# Tuning a minibinder against a Rho-binding antiterminator

The target is a Rho-binding antiterminator from Cyanobacteriota, or possibly one domain of it. The site is mostly a single helix, together with the loop that follows it and a nearby strand. The structures and binding effects described here are all inferred by computation, and none has been observed in an experiment.

Target sequence: MDKYILVDCGFHDELEALATLRQSCRIVYRNAAGESVEIEGLIVDVYAANQADFLRMNNGIEIRLDKLVSVNDKQISFCTD

Starting binder, a 91-residue minibinder: SLRELRDRILRRFEEVQQQARRLGLSADEVHRRAVRALVQLRPKSARLRRALYQVFRELRQLSIRIEERGENVSPDELVRRMMRIARRVLQ

The two are predicted to dock like this:
């Protein structure tokens, strides 16, 4: 079981805003193989499941938030608390 | 507390409403400014953050419903609907 690492609250809030405003964004994330993947699209949902937070893209891809690398060139940061 | 978060959200929405009246903002501009104001609140506890995220989700659904129904919603009415959401979610 892969341990979920809580993403910085400000970074999470920005994802919520992008989803709410339905703004297209460029997302880089690490897939299950550890490879960096770049996609562009709309975040249609940000949700909690299985003690982790996720986002869903309009093309159906679901990404656990701690697997993100960047959104619109803003690098992921993690909660230091 | 949830009450304090609710009051902060309502105050920010009131500020957006006053901007809309003064500057003649469109409903789209009001929605955008209201959402951006929520990002600035940065509540600390997990409970408050979950409540804030529910407000985000409800604002998104409101925007989708207005667009899908082709409603001509005035900026003032949009703010009133957003305030009702905040009051309901953050009781």
């Amino acid at each position: 079981m892969d341990k979920y690492i809580l993403v910085d609250c400000g970074f999470h809030d920005e994802l919520e805003a992008l989803a709410t405003l339905r703004q297209s964004c460029r997302i880089v994330y690490r897939n299950a193989a550890g490879e960096s993947v770049e996609i562009e699209g709309l975040i249609v949902d940000v949700y909690a499941a299985n003690q982790a937070d996720f986002l869903r893209m309009n093309n159906g891809i679901e990404i656990r938030l701690d697997k993100l690398v960047s959104v619109n060139d803003k690098q992921i940061s993690f909660c230091t608390d | 507390s949830l009450r304090e978060l609710r009051d902060r959200i309502l105050r920010r929405f009131e500020e957006v409403q006053q901007q809309a009246r003064r500057l003649g903002l469109s409903a789209d501009e009001v929605h955008r400014r209201a959402v951006r104001a929520l990002v600035q609140l940065r509540p600390k506890s997990a409970r408050l953050r979950r409540a804030l995220y529910q407000v985000f989700r409800e604002l998104r659904q409101l925007s989708i419903r207005i667009e899908e129904r082709g409603e001509n919603v005035s900026p003032d009415e949009l703010v009133r609907r957003m305030m009702r959401i905040a009051r309901r979610v953050l009781q």

The target's helix runs from Cys9 to Leu21, with acidic residues at Asp13, Glu14 and Glu16 and a less polar stretch at Ala17, Thr20 and Leu21. Arg22 and Gln23 lie in the loop, and Val44 and Val46 in the strand.

The binder meets this site with its second and third helices. From helix 2, His31, Arg32 and Val35 gather around the target's Leu21, while Arg36 reaches its Glu14 and Gln23. Helix 3 runs along the site, from Arg49 beside the target's Cys9, through Tyr53, Phe56 and Arg60, to Ser63, Ile64 and Glu67 beside its Arg22. Every mutation below is in the binder, and each variant is compared with its parent, the best design up to that point.

1. R42Q+R49I, placed in the starting design, seems highly unfavorable to predicted binding. In the parent, Arg49 on helix 3 lies against the target's Cys9, hydrogen-bonds to its backbone and forms a salt bridge with Asp13. The binder's loop residue Arg42 only grazes the target's Gly10 and Asp13. The variant cannot be placed reliably on the target, so its new contacts are unknown. Removing both positive charges near an acidic patch may be the cause. The parent stays.

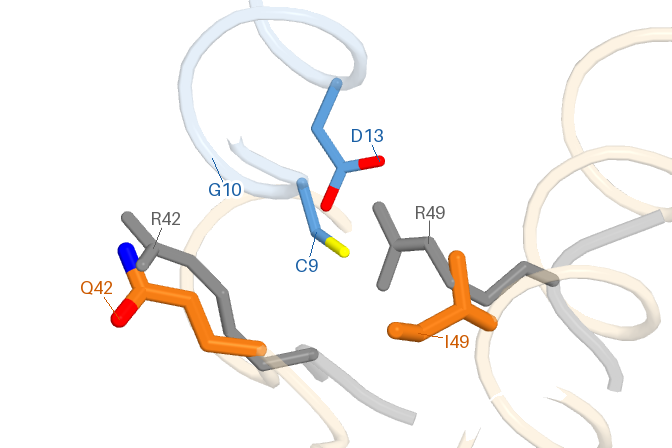
R42Q+R49I near the target's Cys9, Gly10 and Asp13, with old side chains in gray, new ones in orange and target residues in blue. Each close-up shows one of several predicted models, with close polar atoms joined by dashes; only those that persist from model to model count as bonds in the text.

2. R32S+R36S weakens predicted binding. On helix 2, Arg32 rested against the target's Leu21, and Arg36 made a salt bridge with Glu14 and a hydrogen bond to Gln23. Ser32 hardly reaches Leu21, and Ser36 keeps no lasting contact. Serine is probably too short to span the gap. The binder's Phe56 gains packing on the target's Thr20, but the variant is dropped.

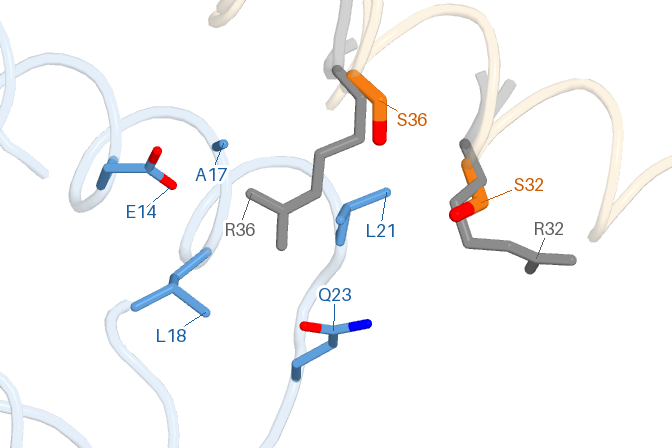
R32S+R36S with the target's Glu14, Leu21 and Gln23.

3. Modelled binding under Y53L+I64H is severely impaired. Leu53 still packs against the target's His12 and Glu16, but it has no hydroxyl to keep tyrosine's hydrogen bond to Asp13. Farther along helix 3, His64 hydrogen-bonds to the target's Arg22, where isoleucine packed. The binder's Phe56 and Ser63 also lose hydrogen bonds to the target's Thr20 and Arg22, respectively. Such scattered losses suggest a poorer fit, even with a new salt bridge from Arg60 to the target's Glu16. The parent stays.

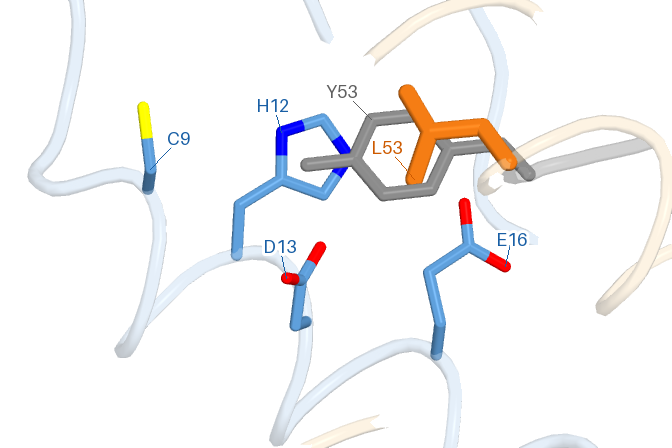
Y53L among the target's Cys9, His12, Asp13 and Glu16.

4. As a result of R49E+I64M, predicted affinity is neither gained nor lost. Glu49 still packs on the target's Cys9, but it gives up the backbone hydrogen bond and puts a negative charge close to Asp13. Met64 only brushes the target's Arg22. The binder's Tyr53 switches its hydrogen bond from the target's Asp13 to His12, and Phe56 gains packing on Asp13. The contacts do not readily explain why a charge reversal is tolerated, but the Arg49 salt bridge appears dispensable here. With nothing gained, the parent is kept.

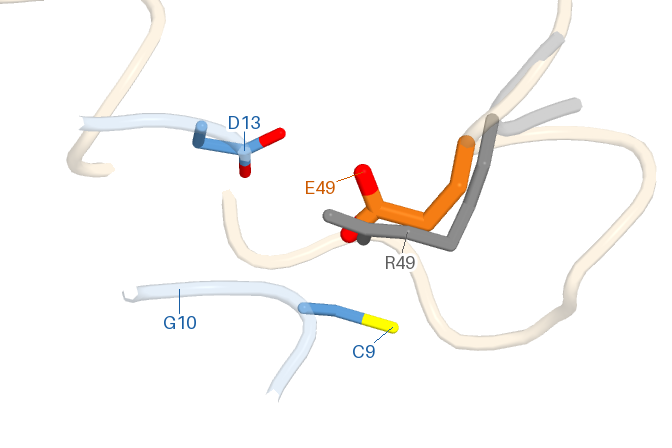
R49E beside the target's Cys9, Gly10 and Asp13.

5. The Q61D+E67D variant is predicted to bind more tightly than the parent. Both positions are on helix 3. Residue 61 has no lasting target contact in either form, and Asp67 keeps glutamate's salt bridge to the target's Arg22. Elsewhere, the binder's His31 trades packing on the target's Thr20 for a hydrogen bond to its backbone, and Phe56 packs on that threonine. Arg57 gains a salt bridge to the target's Asp45, while Arg36 lets go of Gln23. The shorter acid may seat the helix better, though neither mutation can be credited alone. This variant becomes the parent.

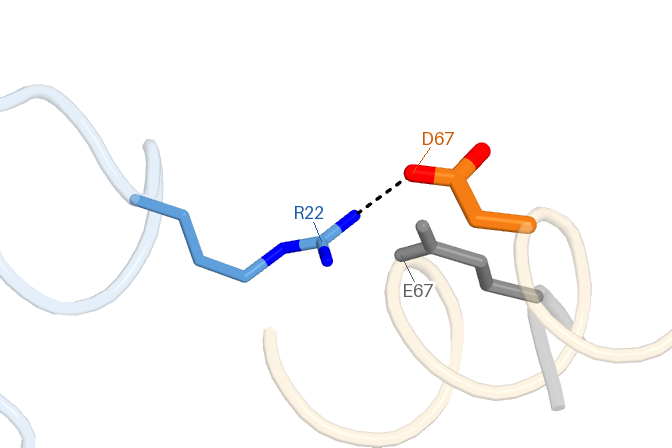
E67D beside the target's Arg22.

6. V39K+R42T looks strongly unfavorable to binding in the prediction. In the current parent, Val39 on helix 2 lightly touches the target's Asp13, Glu14 and Ala17, and Arg42 forms a salt bridge with Asp13. No dependable pose emerges for the variant. Lysine might seem a natural match for those acids, but it may crowd a tight spot, and threonine cannot replace arginine's charge. Both variants that remove Arg42 so far lack a reliable pose, although each has another mutation too. The parent stays.

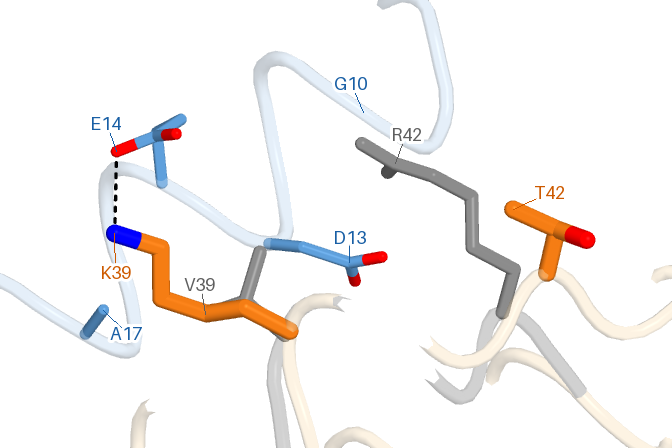
V39K+R42T near the target's Gly10, Asp13, Glu14 and Ala17.

7. H31F+R32E improves predicted binding. On helix 2, Phe31 gives up histidine's hydrogen bond to the backbone of the target's Thr20 and packs against both Thr20 and Leu21. Glu32 keeps the packing on Leu21 and adds a hydrogen bond to the target's Gln23. The binder's Arg36 regains its own bond to Gln23, and Val39 settles against the target's Asp13, while Phe56 loses its packing on Thr20. A nonpolar ring plausibly suits the exposed leucine and threonine methyl group, with glutamate serving the polar edge. Both mutations are carried forward in the new parent.

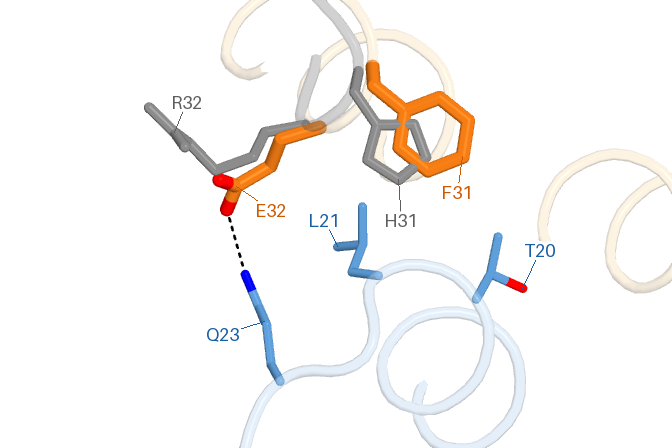
H31F+R32E with the target's Thr20, Leu21 and Gln23.

8. Computed binding under F56H+S63W is badly impaired. In the middle of helix 3, His56 packs on the target's Glu16 and Ala17 as phenylalanine did, and it hydrogen-bonds to Thr20, where the parent used its backbone. Ser63 bonded to the target's Arg22 through both side chain and backbone, whereas Trp63 scarcely touches it. The loss could come from a more polar ring over the alanine, from a bulky residue replacing a compact hydrogen-bonding one, or from both. The variant is dropped.

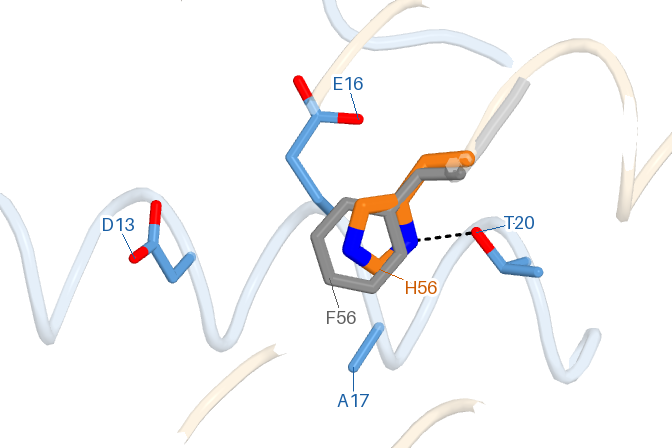
F56H against the target's Asp13, Glu16, Ala17 and Thr20.

9. With L59I+D67E, predicted affinity is lost. Ile59 on helix 3 packs on the target's Thr20, which leucine only grazed, and Glu67 keeps the salt bridge to Arg22. However, the backbones of the binder's Phe56 and Ser63 lose their hydrogen bonds to those same target residues. The branched isoleucine or the longer acid may nudge the helix away. This fits the earlier gain with Asp67 without isolating it, and the parent stays.

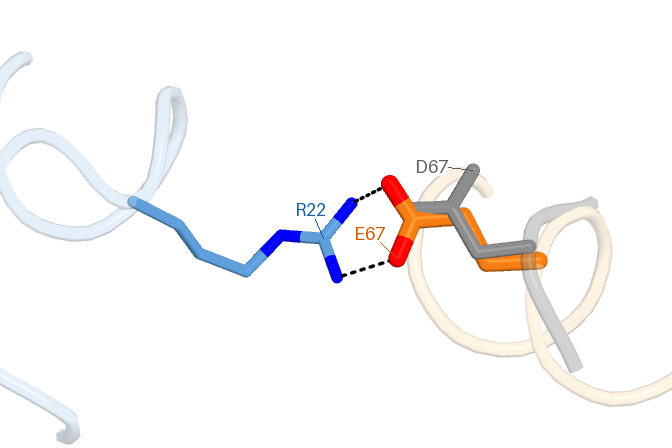
D67E beside the target's Arg22.

10. The R49M+R60K variant is expected to bind far less tightly than the parent. Met49 keeps only the packing on the target's Cys9, losing the bond to its backbone and the salt bridge to Asp13. Lys60, like arginine, packs on the target's Thr20 and hydrogen-bonds to the backbone of Val44. Between them, the binder's Phe56 comes off the target's Ala17 and trades its backbone bond to Thr20 for packing. Since Glu49 was tolerated, the missing salt bridge is an incomplete explanation, and the shift at Phe56 may matter more. The parent stays.

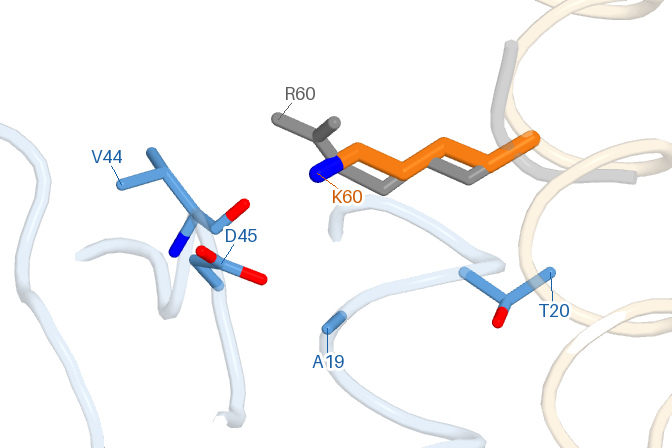
R60K near the target's Ala19, Thr20, Val44 and Asp45.

11. V35W+D67S appears highly unfavorable to modelled binding. Val35 on helix 2 normally nestles against the target's Ala17, Thr20 and Leu21, and Asp67 pairs with its Arg22. The variant has no trustworthy pose from which to read contacts. Tryptophan is probably too large for the valine's space, and serine removes the charge facing Arg22. Neither mutation is kept.

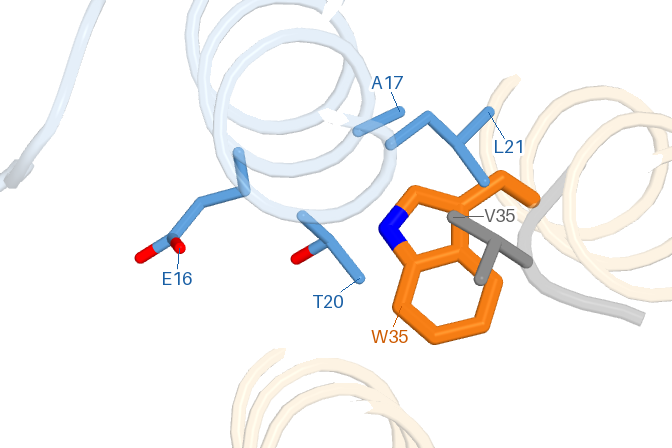
V35W with the target's Glu16, Ala17, Thr20 and Leu21.

12. R12K+R84E has essentially no effect on predicted binding. These positions lie on the binder's helices 1 and 4, and neither makes lasting contact with the target before or after. Distance from the site probably explains why even a charge reversal makes so little difference. The parent is kept.

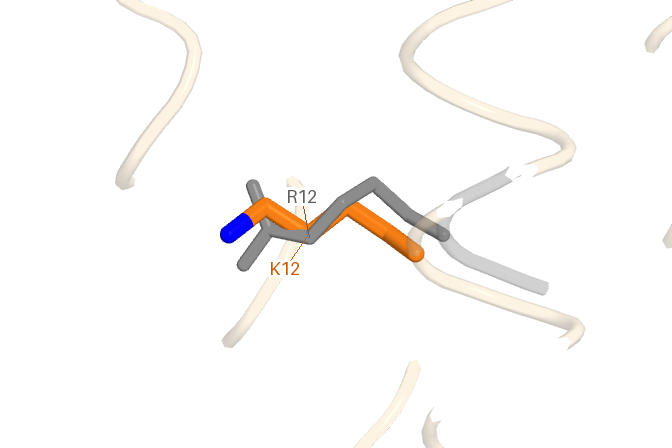
R12K, with no target residue close enough to be drawn.

13. Predicted binding under E32D+F56N is sharply impaired. Asp32 keeps the hydrogen bond to the target's Gln23 but no longer packs on Leu21. Asn56 rests on the target's Thr20, giving up the backbone bond to it and the packing on Glu16 and Ala17. The binder's Val39 also loses its packing on the target's Asp13, while Arg60 gains some on Arg22. Both new side chains are shorter, and they likely leave nonpolar surface poorly covered. The variant is dropped.

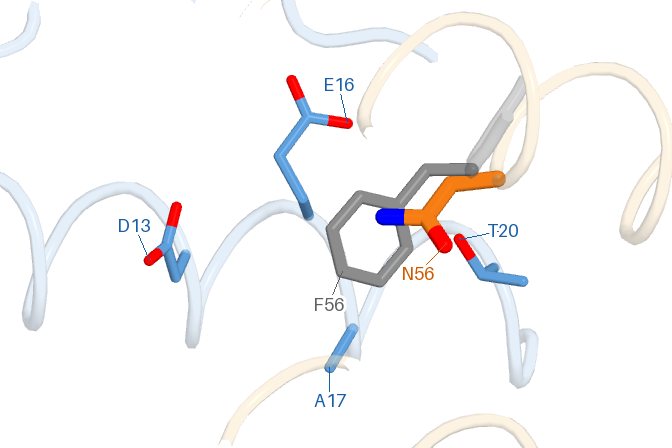
F56N near the target's Asp13, Glu16, Ala17 and Thr20.

14. As a result of R60Y+D67W, computed affinity falls. Tyr60 packs on the target's Thr20 and Arg22 but loses arginine's hydrogen bond to the backbone of Val44. Trp67 makes only glancing contact with Arg22 in place of the salt bridge, and the binder's Ser63 loses its backbone bond to that arginine. Aromatic bulk seems a poor substitute for these polar links. The parent stays.

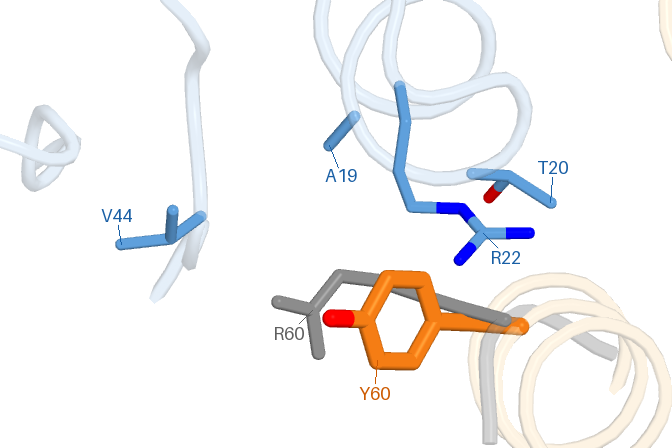
R60Y among the target's Ala19, Thr20, Arg22 and Val44.

15. The V35E+R57K variant is predicted to bind much less tightly than the parent. Val35 packed on the target's Ala17, Thr20 and Leu21, whereas Arg57 on helix 3 by now only brushes Val46. The binder adopts a different pose, in which neither Glu35 nor Lys57 has a lasting target contact. The cost of burying a charge against that largely nonpolar patch is the likelier cause, though the pair is not separated. Neither mutation is kept.

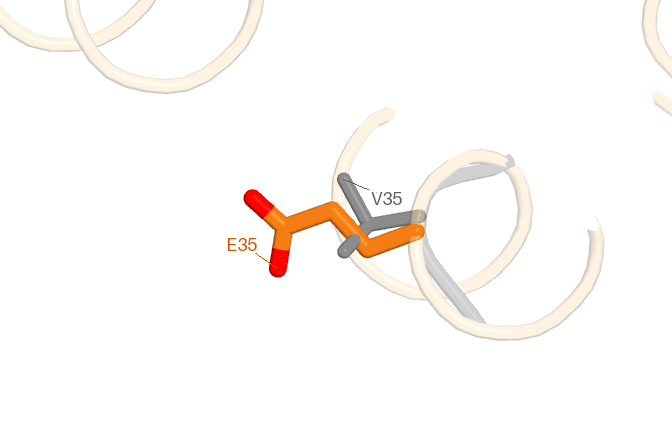
V35E with the old binder laid onto the new pose, and no target residue close enough to be drawn.

16. V39L+R49F seems strongly unfavorable to predicted binding. Leu39 keeps valine's packing on the target's Asp13 and adds Ala17. Phe49 abandons Cys9 and Asp13 and lies against the target's His12. The binder's Tyr53 moves its hydrogen bond from the target's Asp13 to the backbone of Val46, and Phe56 comes off Ala17. The new side chains may be pushing helix 3 out of its seat. The parent stays.

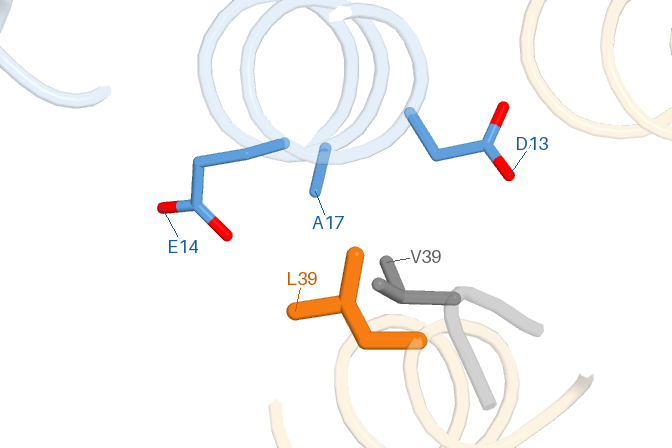
V39L with the target's Asp13, Glu14 and Ala17.

The best design overall is variant 7, which carries H31F+R32E+Q61D+E67D. It is predicted to bind far better than the starting design, and its interface is modelled with confidence.

Final sequence: SLRELRDRILRRFEEVQQQARRLGLSADEVFERAVRALVQLRPKSARLRRALYQVFRELRDLSIRIDERGENVSPDELVRRMMRIARRVLQ

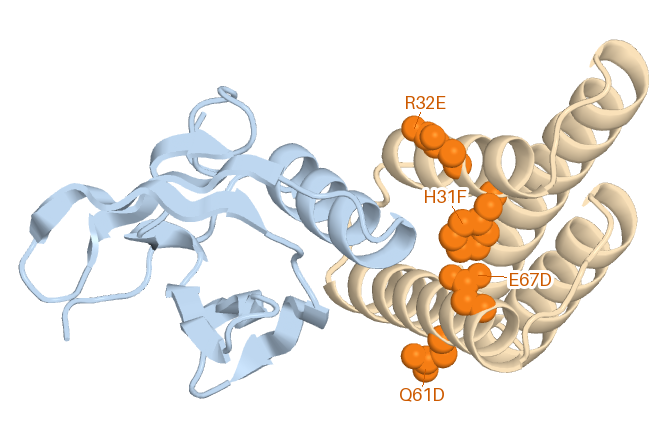
The whole final complex, with the target in pale blue, the binder in pale orange and the side chains that differ from the start as orange spheres.

So what does this target want? Because the mutations came in pairs, the preferences at single positions are inferences. The predictions favor close nonpolar cover over the target's Ala17, Thr20 and Leu21, supplied by the binder's Phe31, a compact Val35 and Phe56. Long polar side chains suit the edge of that patch, where Glu32 and Arg36 lie against the target's Leu21 and bond to Gln23, and Arg36 also pairs with Glu14.

At the target's Arg22, the predictions favor a small hydrogen-bonding residue at binder position 63 and an acid at 67, probably aspartate, with Ile64 packing alongside. Arg60 links the binder to the backbone of the target's Val44. Around the target's Asp13, they favor keeping the binder's Val39, Arg42 and Tyr53. Position 49 does best with a long polar side chain that packs on the target's Cys9, and its charge need not be positive.

The changes to avoid are those seen in variants with weaker predicted binding: bulk or charge at binder position 35, polar replacements at 56, short side chains at 32 and 36, nonpolar residues at 49, and tryptophan facing the target's Arg22.